Student: What chemical problem does this site on the putative Smr domain-containing protein from Termititenax pose for a nanobody?

The target sequence is: MLKIKRFDLHPYRPTVDEALVLVEQALLSAKRRGCKAVKIIHGCGKIRAELPEFLRGRYKFCAGDKFELFAEEGRAILTACPELAKDRDFNKYNAGITVVAL

The starting nanobody, numbered sequentially rather than by an antibody scheme, is: QVQLQESGGGSVQAGGSLTLSCAASGYTGGINFRGWFRQAPGKENEGVAAILIAVDYITYADSVKGRFTISRDNAKDTVYLRMNSLKPEDTAIYYCASTSVRRRGGNFGLYWGQGTQVTVSS

Modelled complex:
Amino acid sequence: MLKIKRFDLHPYRPTVDEALVLVEQALLSAKRRGCKAVKIIHGCGKIRAELPEFLRGRYKFCAGDKFELFAEEGRAILTACPELAKDRDFNKYNAGITVVAL
Amino acid sequence: QVQLQESGGGSVQAGGSLTLSCAASGYTGGINFRGWFRQAPGKENEGVAAILIAVDYITYADSVKGRFTISRDNAKDTVYLRMNSLKPEDTAIYYCASTSVRRRGGNFGLYWGQGTQVTVSS
């Protein structure tokens, strides 16, 4: 069982609305399978801009450019799932991803 | 309730050394983060060093790498910051920080100490 699931939106070339549906399905599926977190790969465009509002109040999450221990969001996500410190995007300030704790 | 007490601050000449301590009390378990931050006059709070305990991951700000060492003593619930080769730009109030309590809704609280002054003169 994977503790951290990677979900890349690029192959789907989705609209924003399609992306949010895909993200919700991936998060629910990962949670059902016992994953601890999902790393969503979305790029630096409109999906990135819309995703925080979709996630707020539903999931703990961290934008990729805050995915480090000195940022509040990064501390929170890494406290919830310490294994994320081994992820290749940790401390890389990759604004094209969002990390979601389940 | 977690309380954090810093100690070991003071004044030192450039090139000198200090060791800061941060003792935690009221700890309830589940702490995964211990860290040091600093704030110089007129500047924003910046991270200095941190430990993510569950995976023994240690990180430093670039400005202090090779000069500062973070460590911990679990028997005393204490984290340390050994600061060598101090420079005037290290002058700041140093705060320790820790997480110990998961809030409902997935939010984590960060507890702060009151701070200890470090002054490095030329």

Tutor: The binder must cover greasy target side chains, L69 and F70 in a loop and L78 and P82 in helices, while accommodating their charged or polar neighbors K60, R75, T79 and N91. All structures and binding effects here are computed, and only experiments could confirm them.

Student: Binder T99, in CDR3, grazes target T79. What does T99D do?

Tutor: It is predicted to improve binding, so this variant becomes the incumbent, the design we build on. D99 still only grazes T79. Elsewhere, binder A50 meets target F70 and binder T59 hydrogen-bonds to target N91, while binder N32 and L52 let go of target T79 and P82, respectively. The benefit may therefore be indirect.

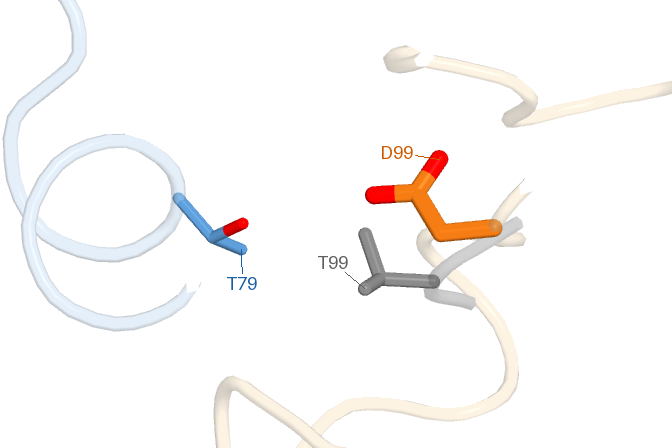
T99D beside target T79, with the old side chain gray, the new one orange and target residues blue. Here and below, any dashes link polar atoms that lie close in one sampled model; a bond that most other predictions lack is treated as absent in the text.

Student: G106 in CDR3 now has no lasting contact with the target. What about G106I?

Tutor: Predicted binding is essentially unchanged, and the incumbent stays. Isoleucine finds no partner either, so its added hydrophobic surface probably goes unused.

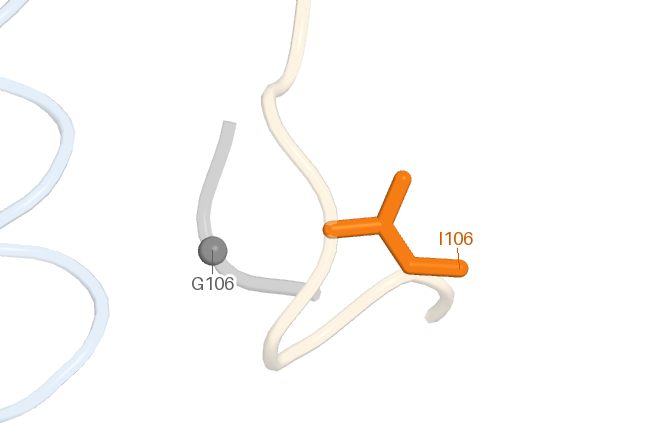
G106I, with the old binder laid onto the new pose and no target residue near enough to draw.

Student: And L52I+Y57L+T59W+F108Y?

Tutor: In CDR2, L52 rests on target L69 and L78, Y57 on target A85 and F90, and T59 on target L69 and F70; Y57 and T59 also hydrogen-bond to target N91. In CDR3, F108 skims target K60 and E72. The variant leaves predicted binding about level and is not kept.

The pose shifts. I52 retains leucine's partners, L57 lies against target L78 and A85, and W59 adds target F90. Both bonds to N91 disappear, but Y108 makes a backbone hydrogen bond with target R75, binder N32 bonds to target T79, and binder F33 reaches target F70. Gains and losses plausibly cancel.

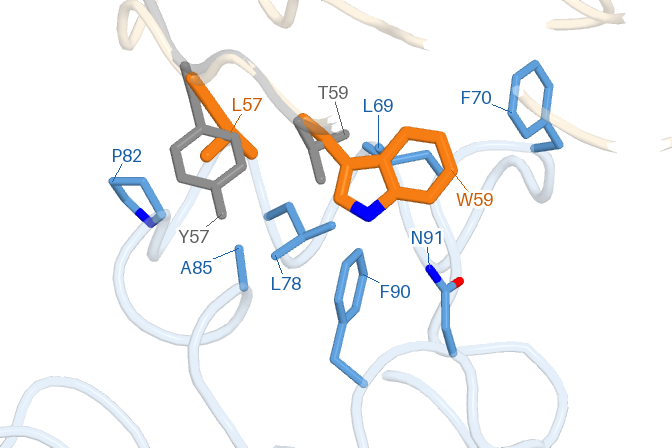
T59W and Y57L near target L69, F70, L78, A85, F90 and N91, with the old binder laid onto the new pose.

Student: F33 in CDR1 lies against target L69 and R75. How does F33D fare?

Tutor: It is predicted to impair binding severely, and no reliable complex emerges. A short, charged aspartate probably cannot replace a ring covering leucine, even with an arginine nearby.

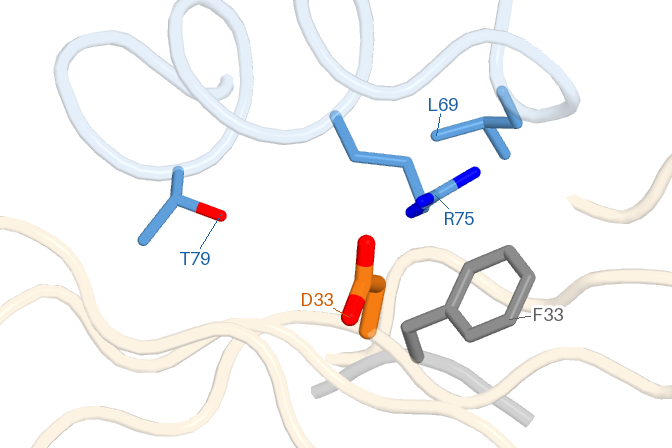
F33D with target L69, R75 and T79.

Student: What about G30R+N32G+D99I+F108H? G30 and N32 in CDR1 hold nothing steadily, while binder D99 brushes target T79 and binder F108 brushes target K60 and E72.

Tutor: Together they are predicted to improve binding, and all four enter the incumbent. I99 settles against target R75 and T79, where a branched hydrocarbon could suit the nonpolar parts of both. R30 stays free, G32 grazes target T79, and H108 grazes target K60. Binder F33, F37 and L52 gain target T79, R75 and P82, respectively, while binder Y57, T59 and L110 lose target A85, N91 and R75. No single mutation can take the credit.

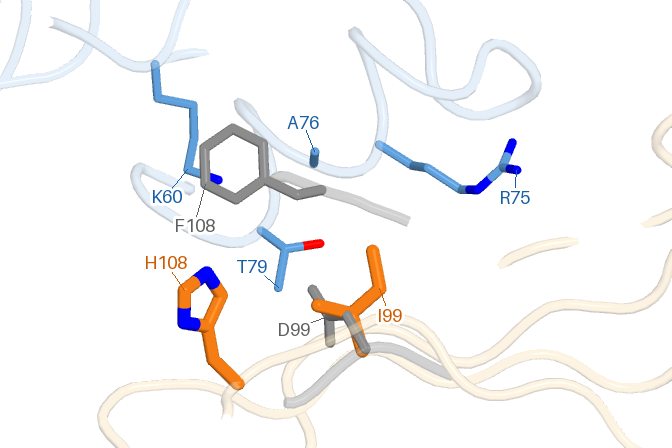
F108H and D99I with target K60, R75, A76 and T79, the old binder laid onto the new pose.

Student: Binder F33 now spans target L69, R75 and T79. What happens with F33L?

Tutor: Predicted binding is greatly impaired, with no dependable pose. Since leucine is hydrophobic too, the ring's size or flat shape seems to matter.

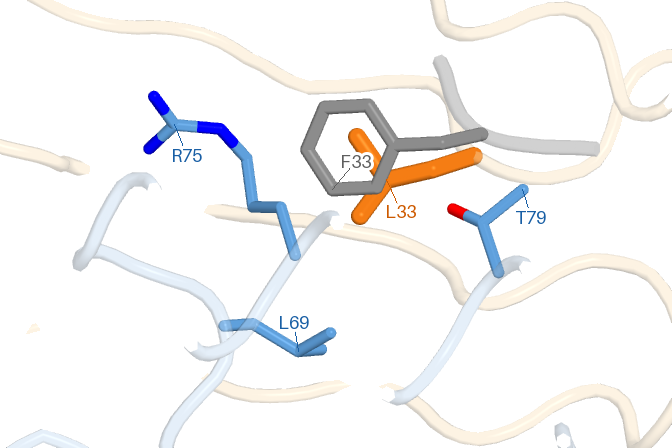
F33L with target L69, R75 and T79.

Student: Binder G32 only skims target T79. What does G32N do?

Tutor: Restoring asparagine is predicted to impair binding sharply. N32 presses against T79, and binder F33 loses its contact there. Glycine may leave room for the more useful aromatic contact.

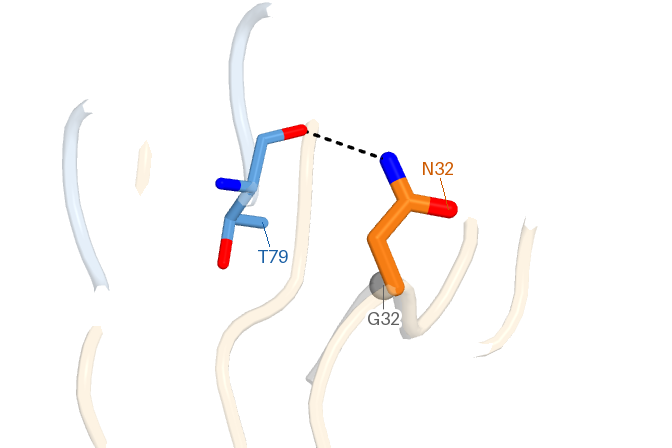
G32N beside target T79.

Student: And G32N+S100F+R103L+G109Y? Binder G32 skims target T79, and the three CDR3 residues have no stable partners.

Tutor: This variant is predicted to impair binding, though less drastically. N32 again takes target T79 from binder F33, and binder F37 loses target R75, while binder H108 gains T79. The three new CDR3 side chains make no lasting contact, so any cushioning they provide is probably indirect.

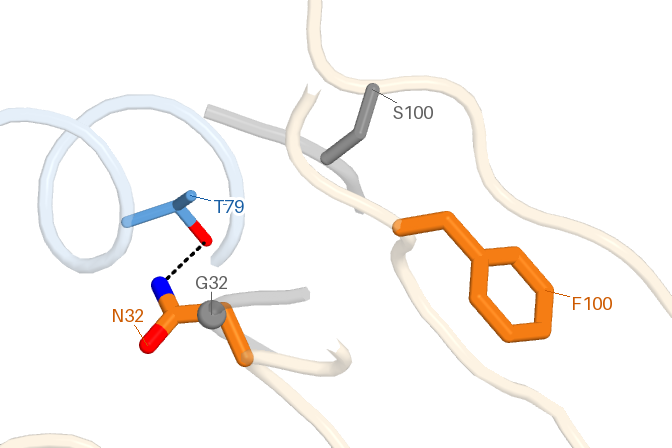
G32N and S100F with target T79.

Student: A50 in CDR2 lightly touches target L69 and F70. How about A50M?

Tutor: A large impairment of binding is predicted, and the nanobody cannot be placed reliably. Methionine may be too long for the space.

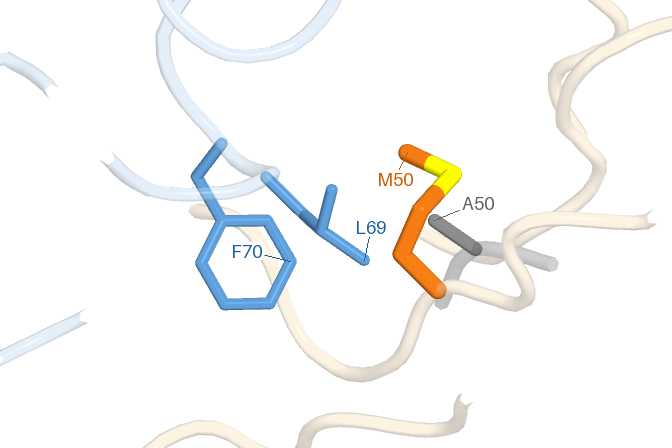
A50M with target L69 and F70.

Student: L110 in CDR3 has no persistent target contact. What comes of L110A?

Tutor: It is predicted to improve binding greatly and joins the incumbent. Alanine has no persistent contact either, so the contacts do not explain the gain.

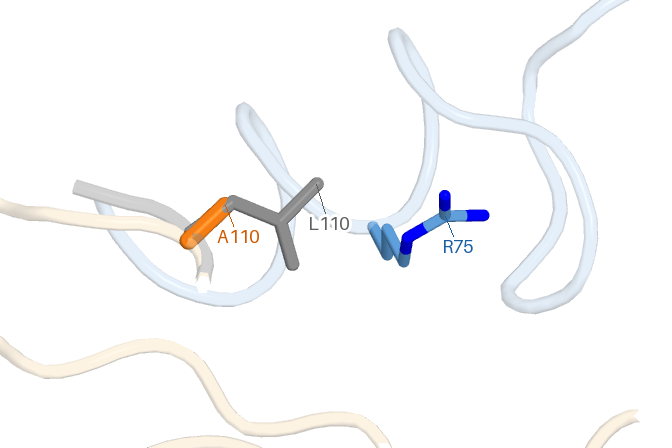
L110A near target R75.

Student: Binder A50 now sits snugly on target L69 and F70. What about A50L?

Tutor: Leucine is predicted to impair binding heavily, leaving no trustworthy pose. Its chemistry matches those greasy partners, which suggests that bulk is the problem.

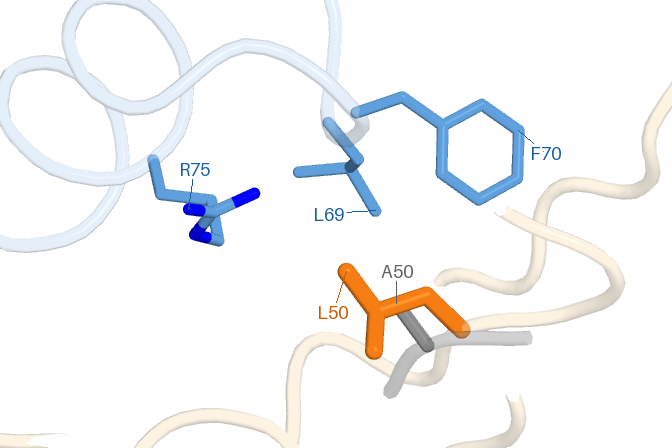
A50L with target L69, F70 and R75.

Student: R102 in CDR3 has no regular partner on the target. And R102P?

Tutor: Predicted binding hardly moves, so arginine stays. Proline also lacks a partner, and the position seems to tolerate lost charge and a stiffer backbone.

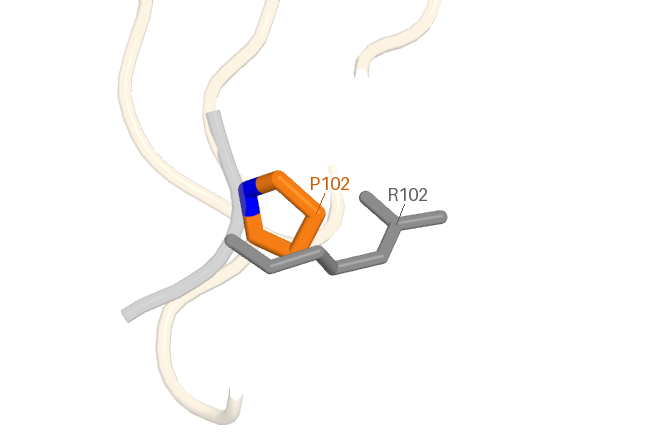
R102P, with no target residue close enough to show.

Student: What does A50P+A54P+T59S+H108Y do?

Tutor: Binder A50 and T59 both rest on target L69 and F70, binder A54 meets target P82, and binder H108 now hydrogen-bonds to target K60. The combination is predicted to impair binding severely, with no reliable pose to inspect. Two prolines might distort CDR2, but the four effects cannot be separated.

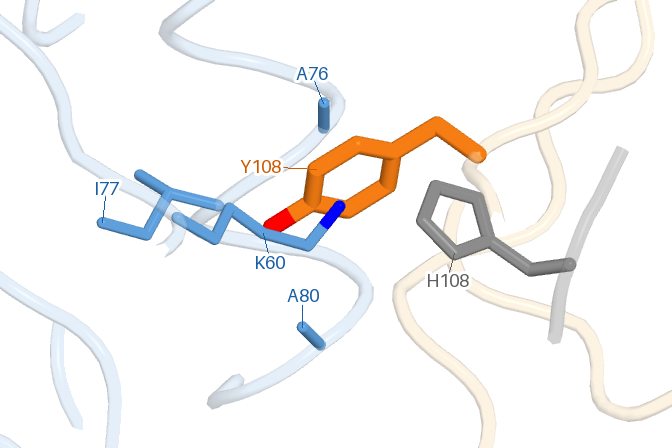
H108Y near target K60, A76, I77 and A80, with the variant laid onto the earlier design's pose.

Student: And F33T+A50H+L52G+I99L?

Tutor: Binder F33 and I99 share target R75 and T79. Binder F33, A50 and L52 surround target L69, with A50 also on target F70 and L52 on target L78 and P82. Modelled binding is strongly impaired, and no convincing complex forms. Shrinking two hydrophobic side chains while crowding position 50 could explain it, though no one mutation can be blamed.

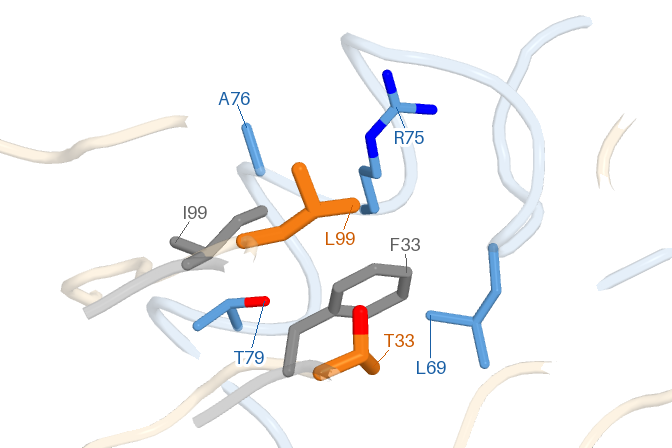
I99L and F33T near target L69, R75, A76 and T79, with the variant laid onto the earlier design's pose.

Student: N107 in CDR3 makes no sustained contact. What about N107D?

Tutor: No appreciable change in binding is predicted, and the incumbent stands. Aspartate is equally unengaged, so its charge probably has nothing to pair with.

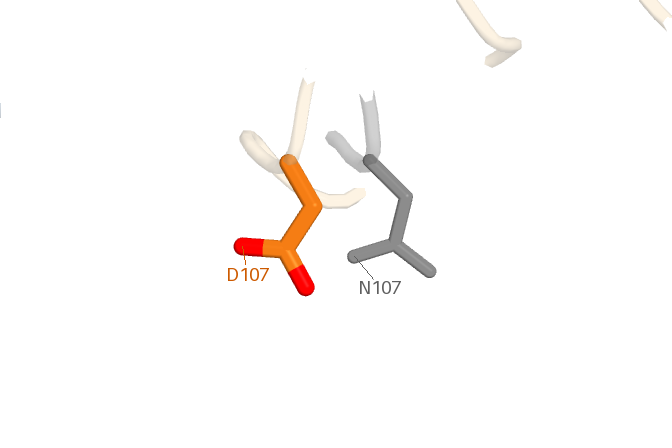
N107D, with no target residue within drawing range.

Student: How does A50T fare, where the binder's alanine meets target L69 and F70?

Tutor: It is predicted to impair binding greatly, with no credible pose. Even this modest enlargement, with its branch and hydroxyl, appears too much. Alongside methionine and leucine, it points to a tight space.

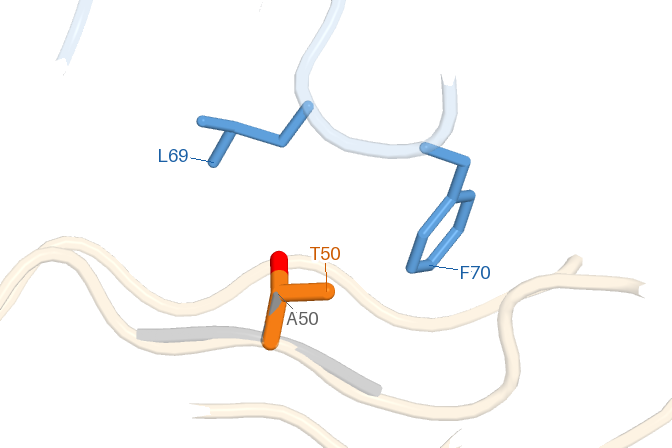
A50T near target L69 and F70, with the variant laid onto the earlier design's pose.

Student: Which design comes out best overall?

Tutor: The incumbent carrying G30R+N32G+T99I+F108H+L110A, with position 99 reached by way of aspartate. It is predicted to improve binding greatly over the start, and its interface is modelled with confidence.

Its sequence is: QVQLQESGGGSVQAGGSLTLSCAASGYTGRIGFRGWFRQAPGKENEGVAAILIAVDYITYADSVKGRFTISRDNAKDTVYLRMNSLKPEDTAIYYCASISVRRRGGNHGAYWGQGTQVTVSS

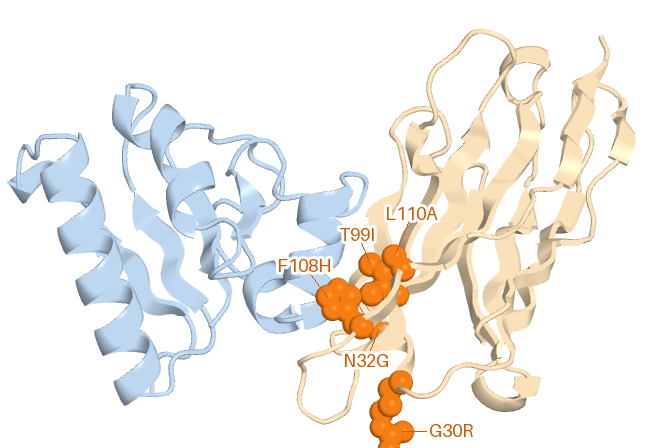
The final complex, with the target pale blue, the binder pale orange and side chains that differ from the start as orange spheres.

Student: So what does this target want from a binder?

Tutor: The predictions favor a closely fitted hydrophobic surface: phenylalanine at binder position 33 across target L69, R75 and T79, and a small alanine at 50 against target L69 and F70, which binder T59 also covers. Framework F37 meets target F70 and R75, aliphatic binder residues L52, A54 and V55 gather around target P82, and binder I99 lies on target R75 and T79. Binder Y57 and H108 supply hydrogen bonds to target N91 and K60, respectively, though the value of these supporting contacts is not isolated.

The predictions also favor glycine at binder position 32 and, for unclear reasons, alanine at 110, while the mutations tried at 102, 106 and 107 matter little. They argue against removing the ring at 33, enlarging 50 or restoring asparagine at 32.